Target, frataxin from Hamiltosporidium: MIPNTLPHTLYTQLANKTLSNIYDYLDNQNIDSTLDYTNSVITYKVAGIGDYVFNKQPPLQQLWVSSPLSGPSHFECKDKQFIENKSKEEITGFIKKEIESIINKRNKR

Starting minibinder: SVEESKAAIRRILAGSDPENYTDGQIGKAGAEAMRIQRDERDPERRERYRRSISAVMTAYARGDEPEAGRLLSELAREVEQ

Predicted complex (target, then binder):
Amino acid sequence: MIPNTLPHTLYTQLANKTLSNIYDYLDNQNIDSTLDYTNSVITYKVAGIGDYVFNKQPPLQQLWVSSPLSGPSHFECKDKQFIENKSKEEITGFIKKEIESIINKRNKR
Amino acid sequence: SVEESKAAIRRILAGSDPENYTDGQIGKAGAEAMRIQRDERDPERRERYRRSISAVMTAYARGDEPEAGRLLSELAREVEQ
Repeated sequence: MIPNTLPHTLYTQLANKTLSNIYDYLDNQNIDSTLDYTNSVITYKVAGIGDYVFNKQPPLQQLWVSSPLSGPSHFECKDKQFIENKSKEEITGFIKKEIESIINKRNKR
Repeated sequence: SVEESKAAIRRILAGSDPENYTDGQIGKAGAEAMRIQRDERDPERRERYRRSISAVMTAYARGDEPEAGRLLSELAREVEQ
């Protein structure tokens, strides 16, 4: 495999740190959910909503996200962040926005 | 364009059995399929593509690359219709 725009080790360090930060954020949320982080894959199952999956895509130096709300997306490594090109959203901001939306809907009950 | 993305998927996957797609093939073809799904205007087809792409991603995330490849091959045929 030939590295893309970054050394593979730098991509891996940034991706792992980003996934760790996302895991910590999700682990601190008090919603009816199940969280797993095994082999660099985050699985976050939200009762009544569906499953989020986050994983690495090293050949493209991306992070992939499957969202039960917004569907699949990929985030490219830019300036030490993972950004979705069309929306310009950073991956951590993306998940925070979706989780806050879920929480807001449940609080209105 | 959607047609360019379809052609790209064909080139990326050409000559390979789905059970043996590389990580790179799955990633590149998956990204093209995501572009097709995002630009699809028919709500029913857009939802079908969303589900199909999500299935590929879920299998890939589990480390079941042969299943991810098989699902990606089915998705590639689906977008050609």

All structures and effects described here were computed, with each design judged at its predicted interface, and none was measured.

## Step 1: R50N+S54T

In the binder's third helix, R50 lay against target G71 and P72, and S54 hydrogen-bonded to target S66. The pair of substitutions left predicted binding about the same, so the starting design stayed. N50 touched only P72, while T54 kept the bond to S66, probably because threonine also offers a hydroxyl.

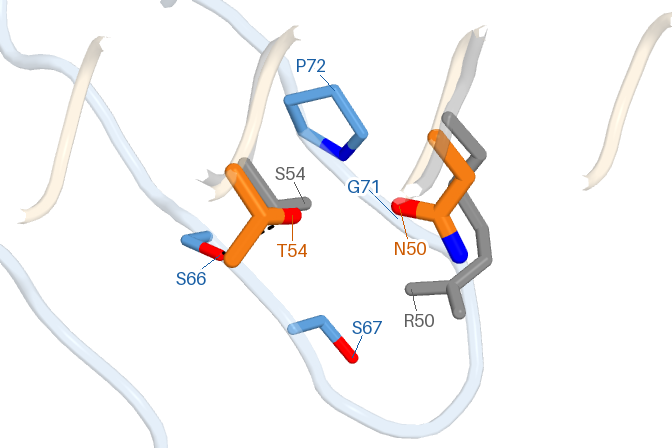
R50N+S54T near target S66, G71 and P72, with old side chains in gray, new ones in orange and target residues in blue. Here and below, any dashes link polar atoms that lie close in one sampled model; the discussion ignores those that don't recur across predictions.

## Step 2: I53T

Binder I53, also in the third helix, rested on target P72. Predicted binding was weaker with threonine. The variant could not be placed reliably on the target, but a smaller, more polar side chain plausibly suits the nonpolar proline ring less well.

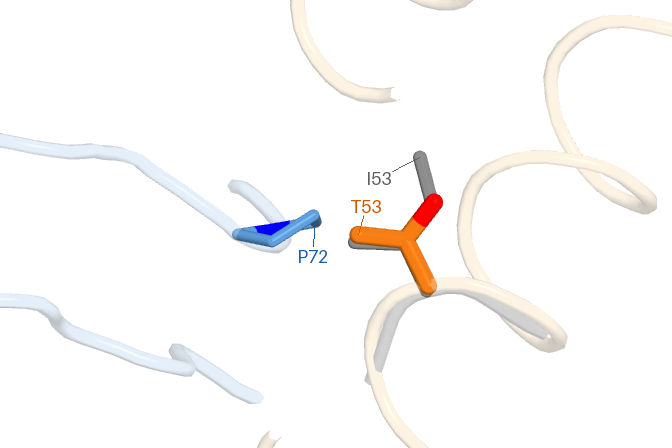
I53T beside target P72, with the variant laid onto the earlier design's pose.

## Step 3: D23E+R50E

D23, in the binder's second helix, made a backbone hydrogen bond to target Q57 and touched P59, while binder R50 met target G71 and P72. The substitutions were predicted to be tolerated but brought no gain and were not kept. E23 retained P59 without the hydrogen bond. E50 kept both neighbors, suggesting that this contact does not need a positive charge.

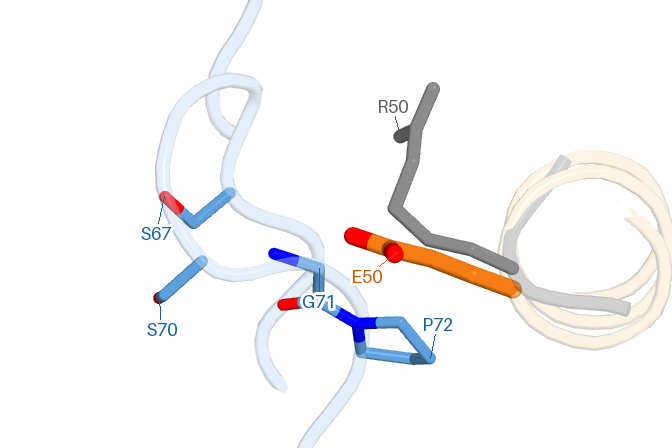
R50E near target S67, G71 and P72.

## Step 4: A61F

Binder A61, in the third helix, sat against target V41 and N55. Phenylalanine was predicted to diminish binding. No dependable pose emerged, though the ring may be too large for a spot that accommodated a methyl group.

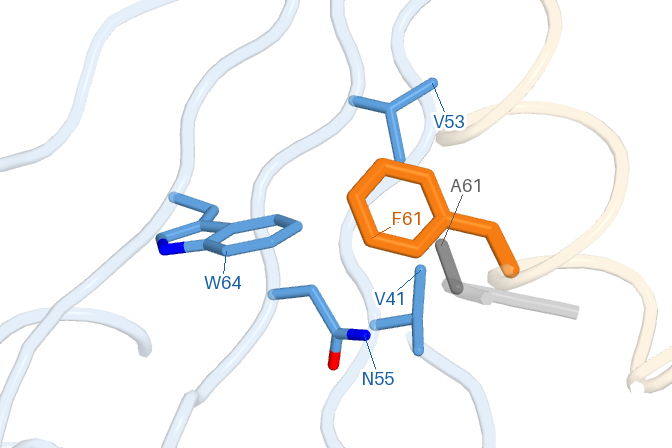
A61F with target V41, V53, N55 and W64.

## Step 5: D23K

This substitution reversed the charge of binder D23, the neighbor of target Q57 and P59. Predicted binding weakened, and the binder's placement became uncertain. Given the tolerated glutamate in step 3, the position may prefer an acidic residue.

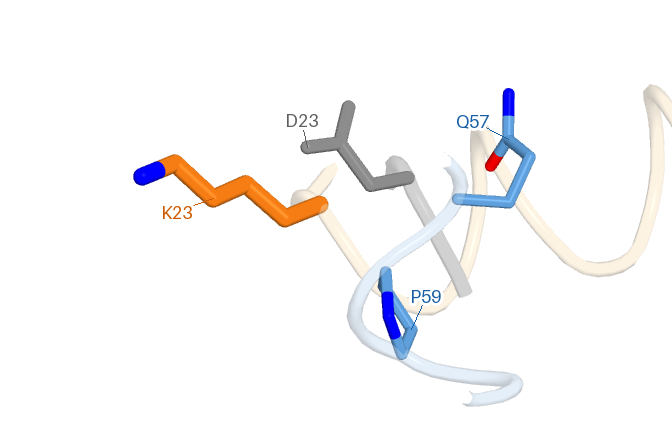
D23K beside target Q57 and P59.

## Step 6: D39E+S54H

Binder D39, in the second helix, only grazed target K86, and binder S54 hydrogen-bonded to target S66. Together the substitutions were predicted to boost binding greatly, and this became the best design so far.

H54 kept the hydrogen bond and also lay against target D51 and S66, while binder A31 gained contact with target H74. E39 had no consistent partner. Histidine's ability to cover more surface while still hydrogen-bonding offers a plausible explanation, but neither substitution was tested alone.

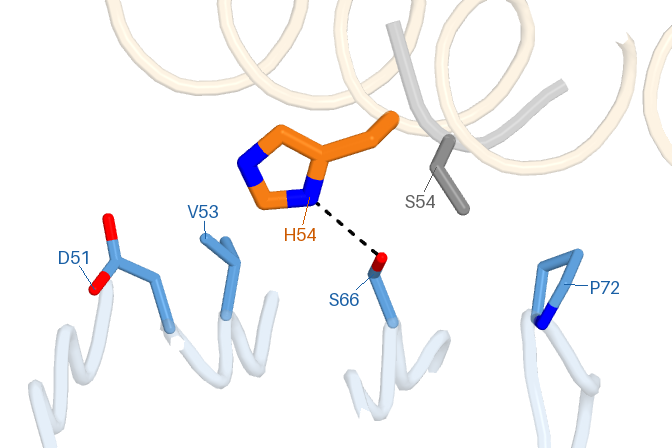
S54H with target D51, V53, S66 and P72.

## Step 7: D23Y

In the new best design, binder D23 still bonded through the backbone to target Q57 and touched P59. Predicted binding was much weaker with tyrosine. Y23 hardly reached either residue, and binder A31 lost target H74. The bulky, neutral ring may have shifted the second helix.

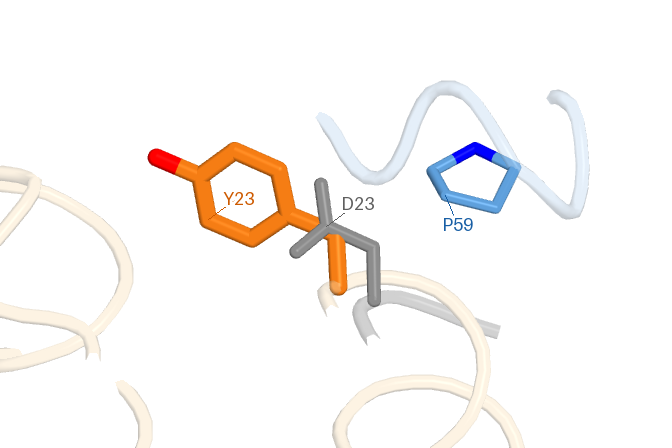
D23Y beside target P59.

## Step 8: D23E+A61V

Binder D23 adjoined target Q57 and P59, and binder A61 adjoined target V41 and N55. The combination was predicted to be damaging. E23 again lacked the hydrogen bond, V61 kept alanine's neighbors, and binder H54 no longer packed against target S66. Since D23E had been tolerated in another combination, crowding by valine is a reasonable suspicion, though unproven.

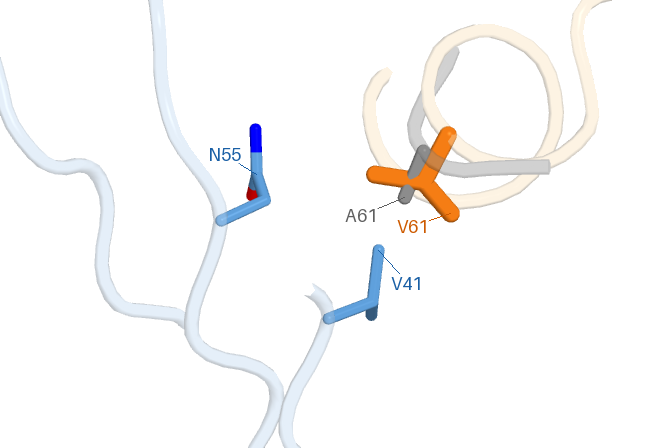
A61V against target V41 and N55.

## Step 9: I53L

Binder I53, lying on target P72, was exchanged for its isomer. Predicted binding was much stronger, and I53L joined the best design so far.

L53 still touched P72, but other contacts appeared: binder D23 added a hydrogen bond to target Q57, binder M57 reached target P72, and binder Y60 reached target W64. Leucine branches farther from the backbone than isoleucine, which may have let the helix settle more closely while keeping the proline covered.

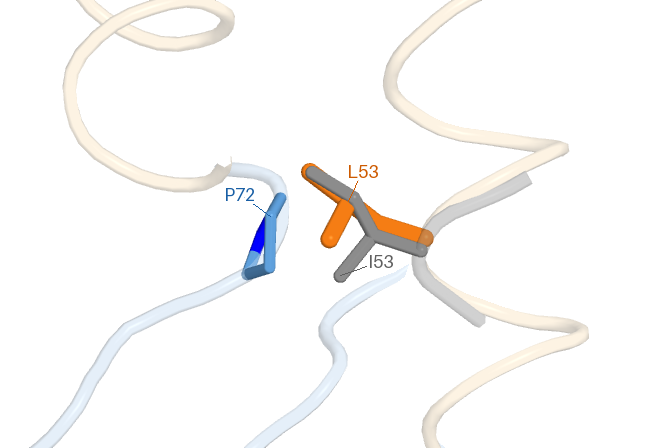
I53L beside target P72.

## Step 10: D23Q+L53F

Binder D23 now engaged target Q57 through hydrogen bonding and touched P59, while binder L53 covered target P72. These substitutions were predicted to diminish binding sharply. Q23 made only glancing contact. F53 reached target W64 as well as P72, but binder M57 traded target P72 for V53, and binder A31 lost target H74. Losing the acid, adding bulk, or both could be responsible.

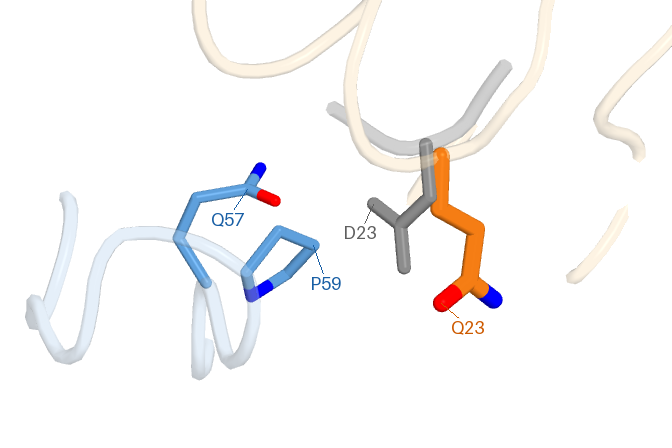
D23Q near target Q57 and P59.

## Step 11: R50H+L53E

Binder R50 touched target G71, next to the P72 covered by binder L53. Predicted binding fell steeply, and the model gave no trustworthy pose. Position 50 had accepted other residues, so a charge against the proline is the likelier cause, although the effects were not separated.

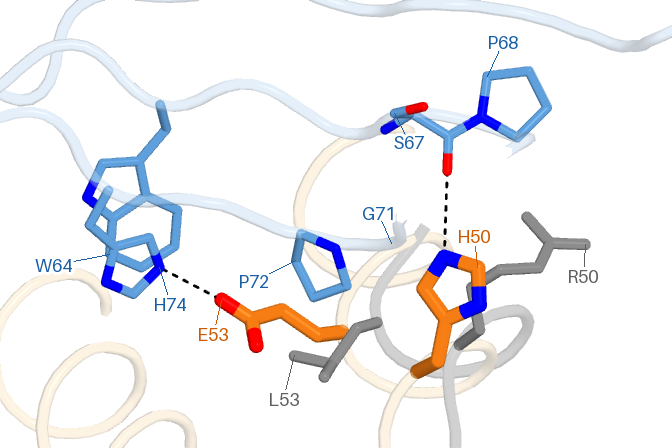
R50H+L53E near target W64, G71, P72 and H74.

## Step 12: G24L+L53A

G24, in the binder's second helix, just brushed target P59, and binder L53 rested on target P72. The pair was predicted to be highly damaging. L24 reached target P59 and L60, and A53 still touched P72, but binder D23 lost its added bond to target Q57 and binder H54 lost target D51. Leucine may have crowded one site, or alanine underfilled the other.

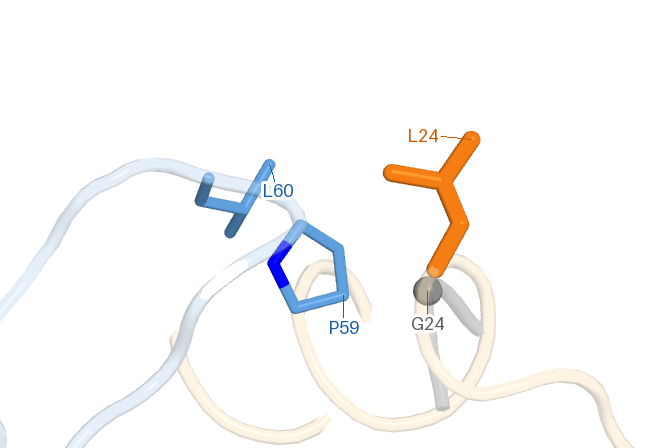
G24L beside target P59 and L60.

## Step 13: A31V

Binder A31, in the second helix, touched target H74. Valine was predicted to be advantageous and was carried into the best design so far. V31 kept that contact, and binder R38 formed a salt bridge with target E84, as it had in the starting design. The somewhat larger nonpolar side chain probably filled the space beside the histidine ring better.

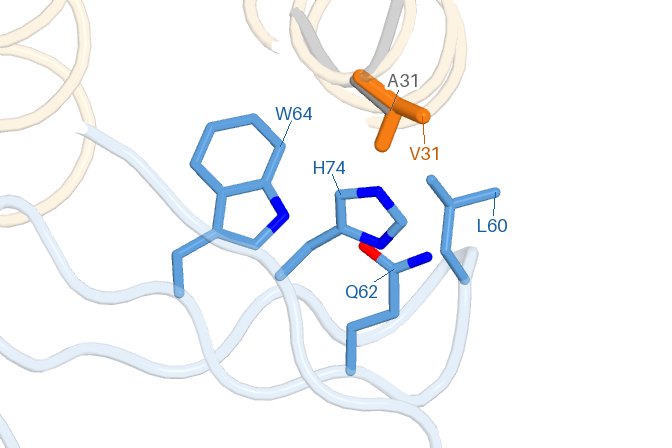
A31V with target L60, Q62, W64 and H74.

## Step 14: G27Y

Binder G27, in the second helix, made only faint contact with target Q57, L60 and W64. With tyrosine, predicted binding was far weaker and the binding geometry was unresolved. The helix may pass too close to the target here to fit a large ring.

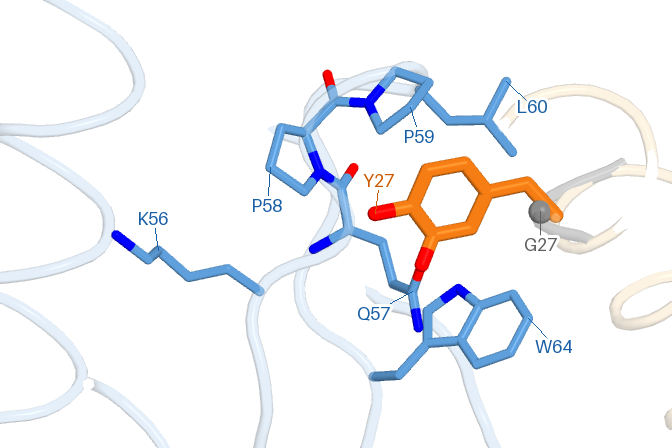
G27Y among target Q57, L60 and W64.

## Step 15: R50N+Y60R

Binder R50 touched target G71. Y60, in the binder's third helix, hydrogen-bonded to target Q57 and lay against Q57 and W64. The substitutions were predicted to diminish binding.

N50 scarcely met the target. R60 kept tyrosine's packing partners but bonded instead to target N55 and the K56 backbone. Binder H54, M57 and A61 lost target D51, P72 and N55, respectively. R50N had been tolerated in step 1, which points tentatively to the arginine unsettling the helix.

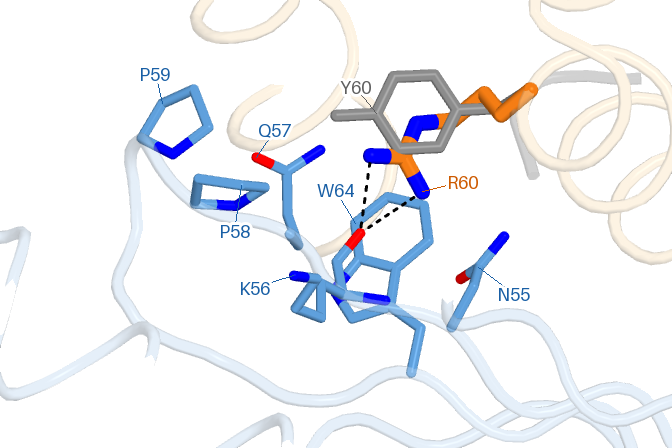
Y60R near target N55, K56, Q57 and W64.

## Step 16: Y60W

Here binder Y60, the partner of target Q57 and W64, was replaced alone. Predicted binding was weaker. W60 lay against target N55, K56 and Q57, giving up W64 and the hydrogen bond. Binder H54 gained target V53, but the binder also lost D23's backbone bond, R38's salt bridge and M57's contact with target P72. Tyrosine's shape and hydroxyl seem to matter beyond aromatic character alone.

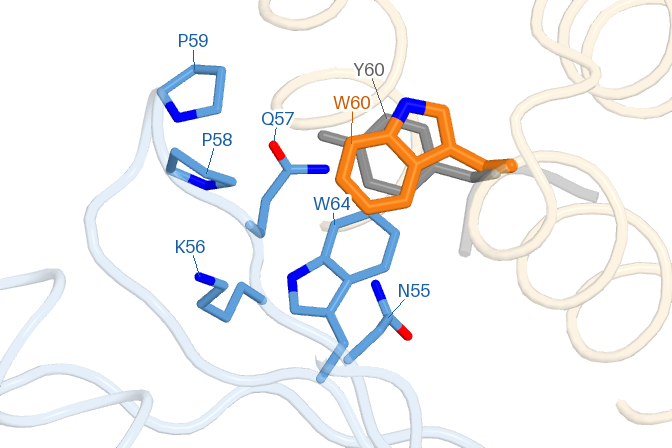
Y60W near target N55, K56, Q57 and W64.

## Step 17: M57E

M57, in the binder's third helix, stretched across target W64, V65, S66 and P72. Glutamate was predicted to be severely damaging. E57 retained only W64, the R38 salt bridge disappeared, and binder H54 and Y60 lost target D51 and W64, respectively. Burying a carboxylate on this largely nonpolar patch was probably costly.

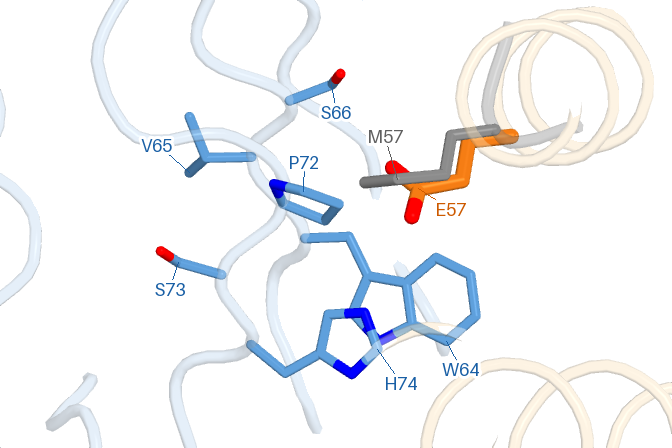
M57E with target W64, V65, S66 and P72.

## What the predictions favor

The best design overall came from step 13 and carried A31V+D39E+I53L+S54H. Its interface was modelled with confidence, and its predicted binding was much stronger than the starting design's.

Final sequence: SVEESKAAIRRILAGSDPENYTDGQIGKAGVEAMRIQREERDPERRERYRRSLHAVMTAYARGDEPEAGRLLSELAREVEQ

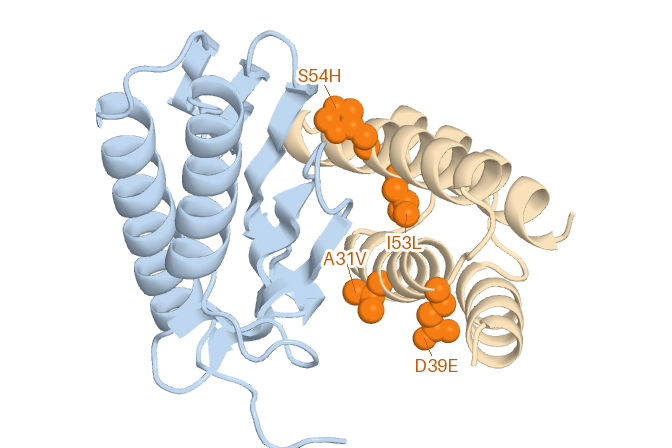
The final complex, with the target in pale blue, the binder in pale orange and side chains that differ from the start as orange spheres.

The predictions favor medium-sized nonpolar side chains over target W64, P72 and H74: valine at binder position 31, leucine at 53 and methionine at 57. Binder M34 also covered this patch but was never varied.

Around that core, they favor aspartate at binder position 23 and tyrosine at 60, both bonding to target Q57. Histidine at 54, against target D51 and S66, also appears favorable, though it arrived together with E39. Binder K28 on target L60, Q37 on P72 and R38 paired with E84 went untested, and position 50 seemed permissive.

The predictions argue against large side chains at binder positions 27 and 61, polar or charged ones at 53, an acid at 57, and loss of the acid at 23 or the tyrosine at 60.